# Fitting a nanobody to a Ruminococcus DUF3006 protein

How does a binder grip a surface where oily and polar groups sit side by side? This site on a DUF3006 family protein from Ruminococcus is built mostly from strands, and it mixes aliphatic and aromatic side chains with charged and polar ones. Covering the oily groups is generally favorable, while any polar group stripped of water needs a new partner.

The target sequence: MIIIDRFEGSLAVLETDDGMINVERSLLPENAAEGDVLVYDGSWTVDTTATEQRRERTRKRLKRLLNKTDKRGKND

The starting binder, a 122-residue nanobody: EVQLVESGGGLVQPGGSLRLSCAASGFTGFFAGMAWYRQAPGKGRELVAGIVLFAGTNYADSVKGRFTISRDNAKNTLYLQMNSLRPEDTAVYYCAASSFWTTPRRVIYDYWGQGTLVTVSS

Predicted complex (target, then binder):
């Protein structure tokens, strides 16, 4: 899975299974954003389904962490 | 500092085999592209084989079916298996690496090794 970790000027830093790589930002879809999941098949495109699934998992994980923090504060 | 160091060159008879290695040091990231180039005496430097993440491998027509490029991503090490060697394969072989991903048509290599000599002679 290939994820846009961040933008640094004219470069995008991509998280890949093998490590972090840099790619020219102009090679990515114009509307690509940090956290988007990418696929490469002759060109870079956003995998919208995988992107939404990853964002939903991240929201659920954050909600669980915030709930655990609230519980510990109340009980202590 | 980043250094690429080639090894495995030497003298070999026609029809023989050699395996070249290129070890990287001083780079904590991951090279998106790596390649082997060679330069014969009195000639320009030419691409032998390249490997680009997600875009596969490519070979010069003169080495297809005889040479195999591979890499060990965990060690940032590049290999070239050279089989059925011919006198015209005699050259200094250079390792090249790119710190960023580019399209396969226009790979720009920003790191180069010092080269290892391969001599194919009777």
């Amino acid at each position: 899975m290939i994820i846009i970790d961040r933008f640094e000027g004219s470069l995008a830093v991509l998280e890949t299974d093998d490590g972090m790589i840099n790619v020219e930002r102009s090679l990515l879809p114009e509307n690509a954003a940090e956290g988007d999941v990418l696929v490469y098949d002759g060109s870079w495109t956003v995998d919208t389904t995988a992107t939404e699934q990853r964002r939903e998992r991240t929201r659920k994980r954050l909600k669980r962490l915030l709930n655990k923090t609230d519980k510990r504060g109340k009980n202590d | 500092e980043v250094q690429l160091v080639e090894s495995g060159g030497g003298l070999v008879q026609p029809g023989g085999s050699l395996r070249l290695s290129c070890a990287a040091s001083g780079f904590t990231g991951f090279f998106a592209g790596m390649a082997w180039y060679r330069q014969a005496p009195g000639k320009g430097r030419e691409l032998v084989a390249g490997i680009v993440l997600f875009a596969g491998t490519n070979y010069a027509d003169s080495v297809k079916g005889r040479f195999t490029i591979s890499r060990d991503n965990a060690k940032n090490t590049l290999y070239l298996q050279m089989n059925s060697l011919r006198p015209e394969d005699t050259a200094v072989y250079y390792c090249a690496a790119s710190s960023f991903w580019t399209t396969p048509r226009r790979v720009i290599y920003d790191y180069w090794g010092q080269g290892t000599l391969v001599t194919v002679s009777s």

Numbering is sequential along each chain and follows no antibody scheme. All structures and binding outcomes here are computed, with no experiment behind them. Each design makes one edit to the baseline, meaning the best design so far.

## Design 1: F100L

Q: What happens when leucine replaces phenylalanine at position 100, in the binder's CDR3 loop?

A: The design is predicted to bind more tightly. F100 rests against the target's N22, while L100 keeps that contact and also reaches V23 and E24. Elsewhere, binder N73 settles against target D18, already its hydrogen-bond partner. A branched side chain may follow this strand more closely than a flat ring. F100L joins the baseline.

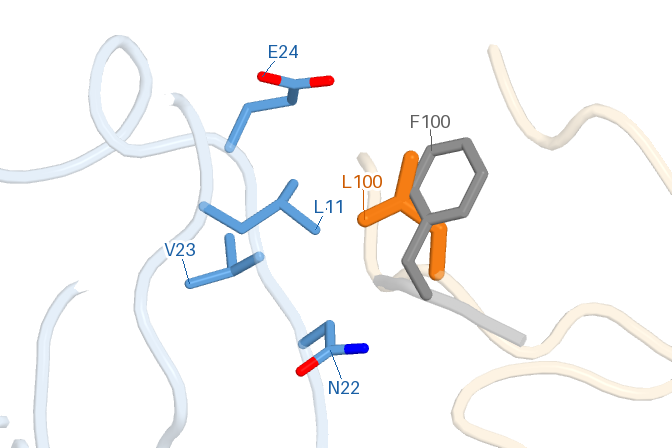
F100L, with the old side chain in gray, the new one in orange, and target residues L11, N22, V23 and E24 in blue. These views use one predicted model apiece and draw its polar contacts as dashes; the text follows the consensus of the predictions, so the two can differ.

## Design 2: A32L

Q: How does leucine fare in place of alanine 32 in CDR1?

A: This edit is predicted to diminish binding sharply. A32 sits against the target's I21, but with leucine the binder has no reliable modelled position on the target. The likely reason is that the space around alanine cannot hold a longer side chain. The baseline keeps A32.

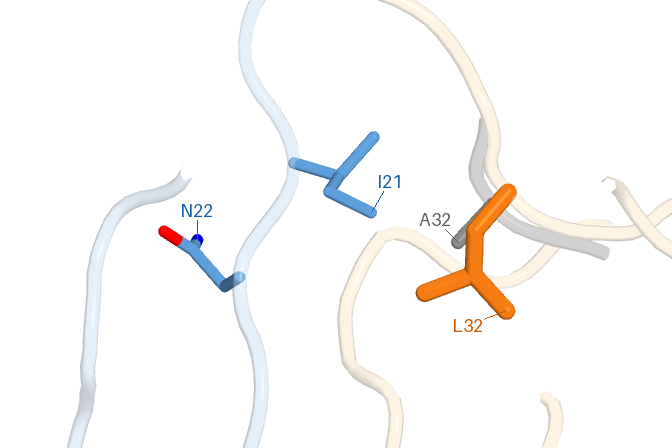
A32L beside target residues I21 and N22.

## Design 3: T103F

Q: What does phenylalanine do in place of threonine 103 in CDR3?

A: The nanobody is predicted to bind more weakly. T103 grazes the target's Y40, and F103 only brushes L27 and Y40. Elsewhere, binder F30 gains contact with target G19 and a backbone hydrogen bond to M20, while binder R105 forms a salt bridge with target E24. These gains leave the decline unexplained, and T103 stays.

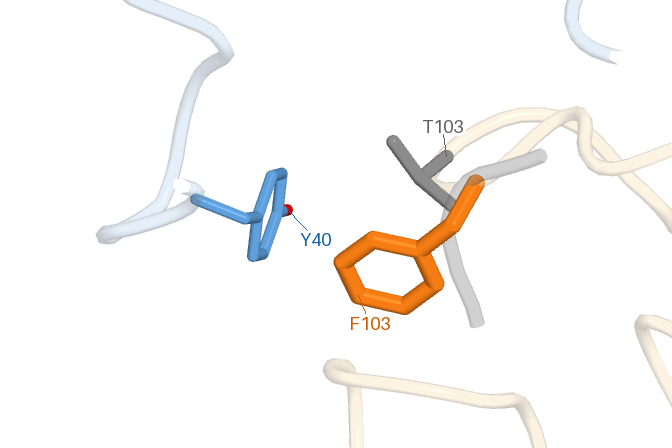
T103F near the target's Y40.

## Design 4: W101I

Q: What follows when tryptophan 101 in CDR3 becomes isoleucine?

A: Much weaker binding is predicted. W101 lies against the target's I21, V23, L27, Y40 and W44, and its backbone hydrogen-bonds to that of N22. With isoleucine, no dependable complex emerges. Isoleucine is hydrophobic too, but probably too small to span this patch. The baseline is unchanged.

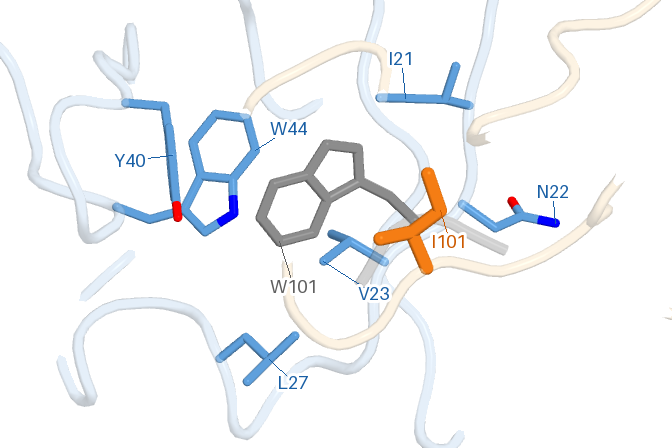
W101I laid onto the baseline's pose, among target residues I21, N22, V23, L27, Y40 and W44.

## Design 5: F54R

Q: How does arginine compare with phenylalanine at position 54 in CDR2?

A: It is predicted to diminish binding greatly. F54 nestles among the target's I2, T16, Y40 and W44, whereas the arginine design cannot be placed with confidence. These mostly nonpolar neighbors would presumably offer a charged group little in return for the water it loses. F54 stays.

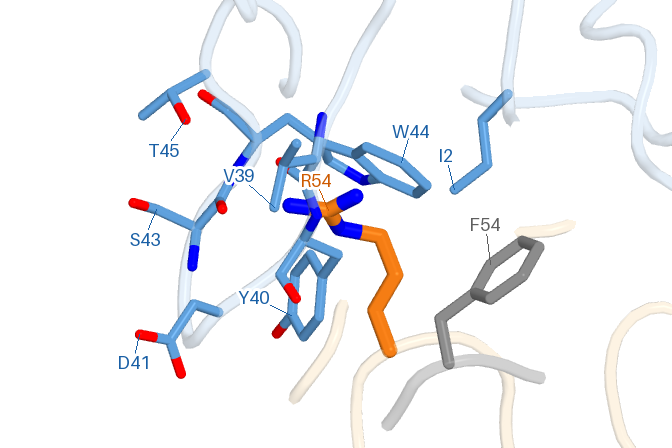
F54R overlaid on the baseline's pose, with target residues including I2, Y40, D41 and W44.

## Design 6: F54N

Q: What about neutral asparagine at binder position 54?

A: This design is predicted to bind far more weakly. The ring that meets the target's I2, T16, Y40 and W44 is gone, and the binding geometry becomes uncertain. Charge therefore seems to be only part of the issue, since a short polar amide also substitutes poorly. The edit is dropped.

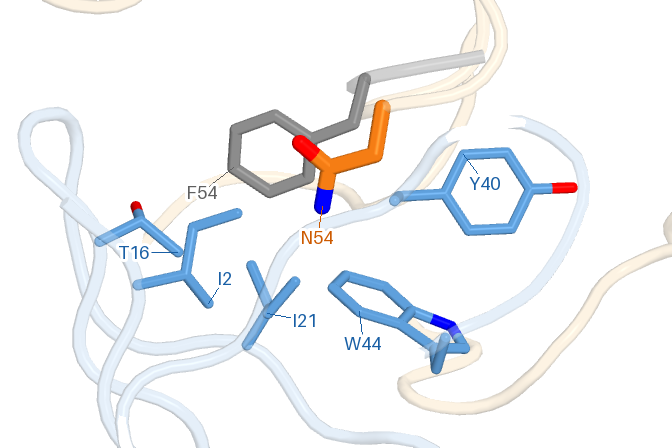
F54N placed on the baseline's pose, near target residues I2, T16, I21, Y40 and W44.

## Design 7: W101Y

Q: What happens with another aromatic residue, tyrosine, at binder position 101?

A: The edit is predicted to diminish binding severely. Tryptophan stretches from the target's I21 and V23 to L27, Y40 and W44, while tyrosine yields no trustworthy arrangement. Its single ring covers less area, and its hydroxyl may sit awkwardly among oily neighbors. W101 remains.

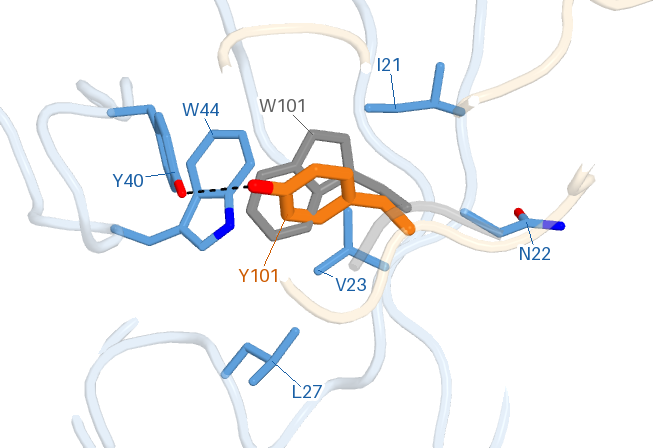
W101Y with target residues I21, N22, V23, L27, Y40 and W44.

## Design 8: W101N

Q: How does asparagine fare in place of the binder's W101?

A: Predicted binding is far weaker. The modelled complex is too uncertain to show what replaces tryptophan's contacts around target V23, Y40 and W44. Both side chains can donate a hydrogen bond, but asparagine lacks the broad nonpolar face that probably matters here. The baseline holds.

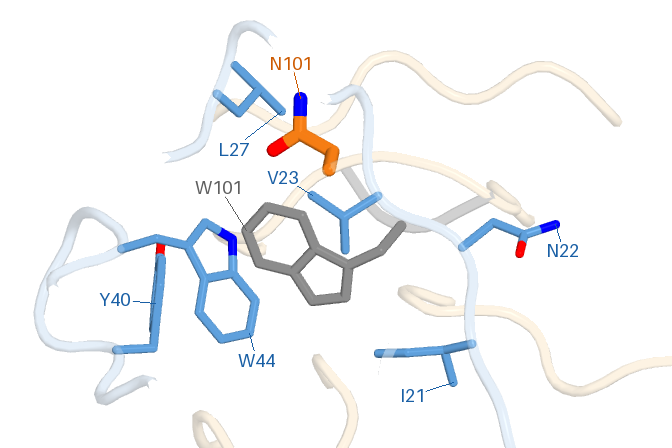
W101N amid the target's I21, N22, V23, L27, Y40 and W44.

## Design 9: T103D

Q: What does aspartate's negative charge do at binder position 103?

A: The design is predicted to bind about as tightly as the baseline. A glancing contact with target Y40 gives way to an equally light one with L27, and binder N73 no longer rests against target D18. Position 103 probably lies at the rim, where a charge can stay hydrated. The baseline retains threonine.

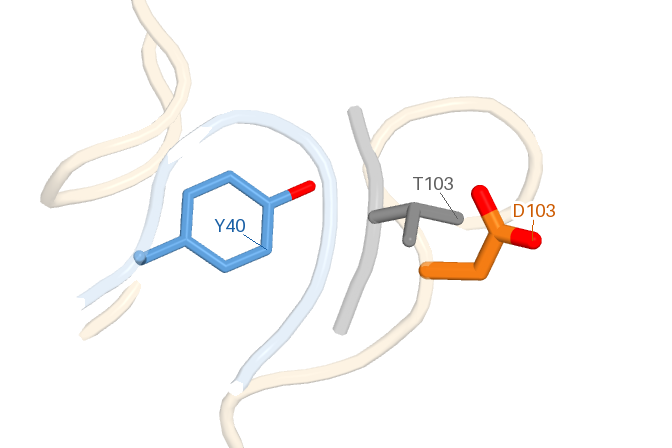
T103D next to target residue Y40.

## Design 10: F54G

Q: What if glycine removes the side chain at binder position 54?

A: The nanobody is predicted to bind much more weakly. No side chain remains to meet the target's I2, T16, Y40 and W44, and no convincing bound arrangement appears. Glycine may also loosen CDR2, but the simplest reading of all the edits here is that the ring's contacts matter. F54 is kept.

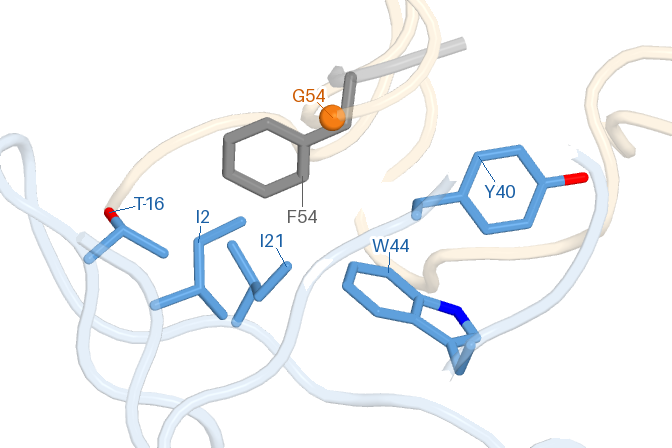
F54G with target residues I2, T16, I21, Y40 and W44.

## Design 11: W101V

Q: How does valine compare with tryptophan at binder position 101?

A: Valine is predicted to diminish binding steeply. Where W101 covers the target's I21, V23, L27, Y40 and W44, the valine design has no well-defined fit. Like isoleucine, it branches close to the backbone and probably lacks the reach. The edit is set aside.

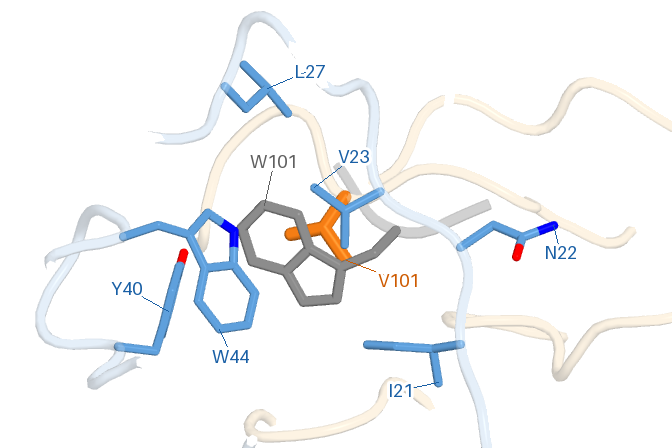
W101V shown against target residues I21, N22, V23, L27, Y40 and W44.

## Design 12: A32P

Q: What does proline do in place of alanine 32 in CDR1?

A: It is predicted to boost binding. Both residues lean on the target's I21, so the contacts alone do not explain the difference. Proline is compact enough that it may fit where leucine apparently cannot, and its ring restricts the backbone, perhaps steadying the loop. A32P joins F100L in the baseline.

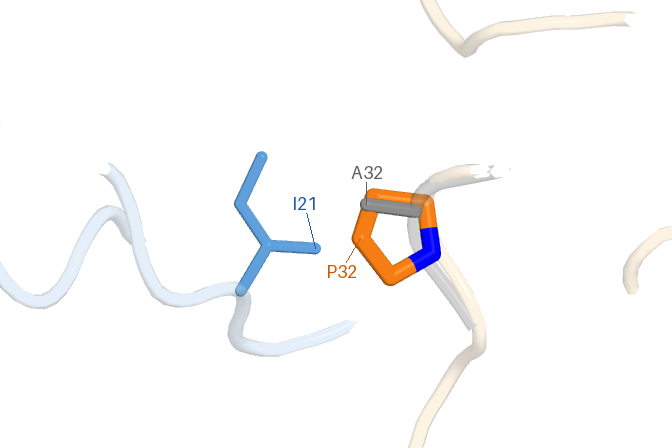
A32P alongside the target's I21.

## Design 13: L100I

Q: What changes when the binder's L100 becomes its isomer, isoleucine?

A: Predicted binding stays about the same. Both side chains contact the target's N22 and V23, with isoleucine trading E24 for L11. This position seems to accept either branching pattern on a medium-sized aliphatic residue. Leucine stays in the baseline.

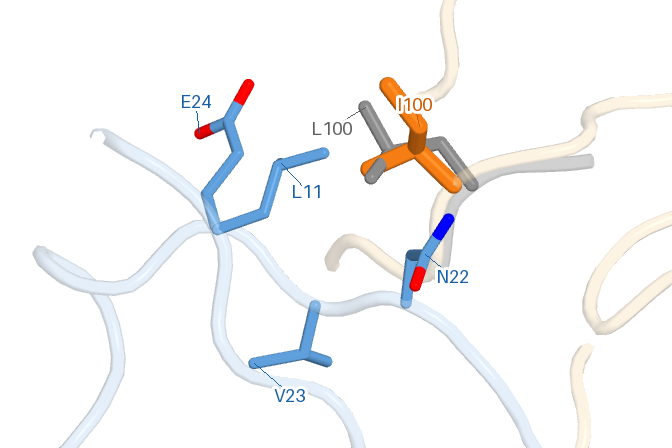
L100I beside target residues L11, N22, V23 and E24.

## Design 14: W101Y

Q: How does tyrosine fare at binder position 101 now that the baseline carries P32?

A: The design is again predicted to bind far more weakly. Tryptophan's fit against the target patch running from I21 to Y40 and W44 gives way to an uncertain placement. Proline in CDR1 apparently cannot make up for the smaller ring in CDR3. W101 is retained.

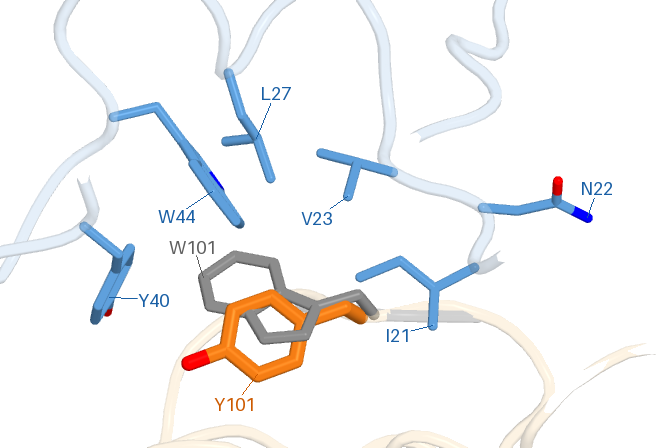
W101Y near the target's I21, N22, V23, L27, Y40 and W44.

## Design 15: G29F

Q: What happens when glycine 29 in CDR1 becomes phenylalanine?

A: This design is predicted to bind more tightly. G29 has no consistent contact with the target, while F29 lies across its V13, M20, I21 and N22. The neighboring binder residue F30 also gains contact with target G19 and a hydrogen bond between its backbone and that of M20.

The new ring plausibly buries a largely nonpolar surface that glycine leaves open. The F30 contacts may help, though they also appear with T103F, so they do not guarantee a gain. G29F enters the baseline.

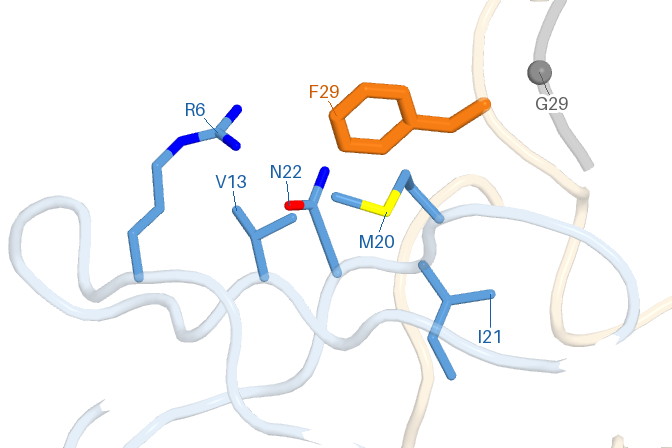
G29F with target residues R6, V13, M20, I21 and N22.

## Design 16: W101L

Q: What does leucine do at binder position 101 on this baseline?

A: The edit is predicted to diminish binding greatly. L101 keeps the backbone hydrogen bond to target N22 and still meets V23 and W44, but it loses I21, L27 and Y40. Other contacts lapse too: binder P32 with target I21, binder F54 with target T16, and the close fit of binder N73 against target D18. This suggests that tryptophan helps seat the whole interface. The baseline keeps it.

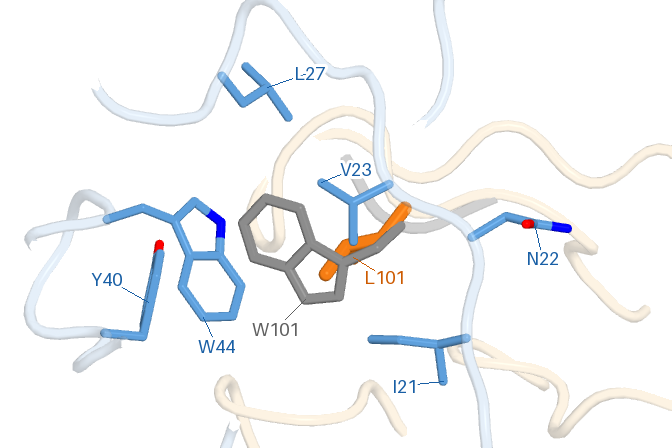
W101L among target residues I21, N22, V23, L27, Y40 and W44.

## Design 17: S99Q

Q: How does glutamine compare with serine at position 99 in CDR3?

A: It is predicted to leave binding essentially unchanged. Each residue only skims the target's N22, so the longer polar side chain appears to find nothing new to hold. S99 stays.

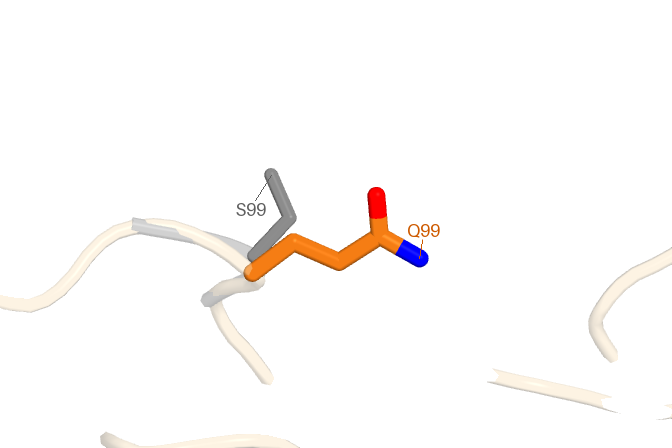
S99Q, with no target residue close enough to be drawn.

## The final design: G29F, A32P and F100L

The best design overall is design 15, which combines F100L, A32P and G29F. It is predicted to bind far more tightly than the starting nanobody, and its interface is modelled with confidence.

Its sequence: EVQLVESGGGLVQPGGSLRLSCAASGFTFFFPGMAWYRQAPGKGRELVAGIVLFAGTNYADSVKGRFTISRDNAKNTLYLQMNSLRPEDTAVYYCAASSLWTTPRRVIYDYWGQGTLVTVSS

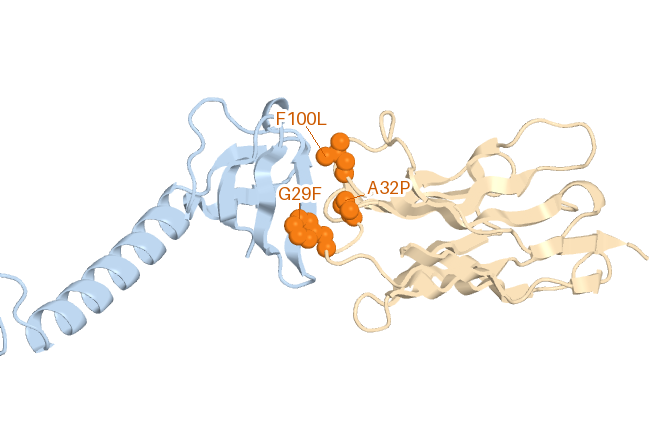
The whole final complex, with the target in pale blue, the binder in pale orange and the side chains changed by G29F, A32P and F100L as orange spheres.

## What this target wants from a binder

The predictions favor a pair of aromatic anchors around the target's Y40 and W44. Binder W101 extends from there to I21, V23 and L27, and binder F54 to I2 and T16. Every replacement tried at either position greatly weakens predicted binding, even tyrosine or leucine for the tryptophan.

Around those anchors, the predictions favor nonpolar side chains sized to their surroundings. On the binder, that means phenylalanine at 29 over target V13 and M20, compact proline at 32 against target I21, and leucine or isoleucine at 100 along target N22 and V23. The backbones of binder F30 and W101 hydrogen-bond to target M20 and N22, respectively. Binder L53 adds contact with target I21, and framework residue N73 hydrogen-bonds to target D18, though no edit tests F30, L53 or N73.

The edits to avoid are smaller or more polar substitutes for the anchors, leucine at 32 and phenylalanine at 103. The polar swaps tried at the binder's lightly engaged positions 99 and 103 make little predicted difference. Overall, the predictions favor keeping F54 and W101 intact and refining the fit along the target strand from M20 to E24.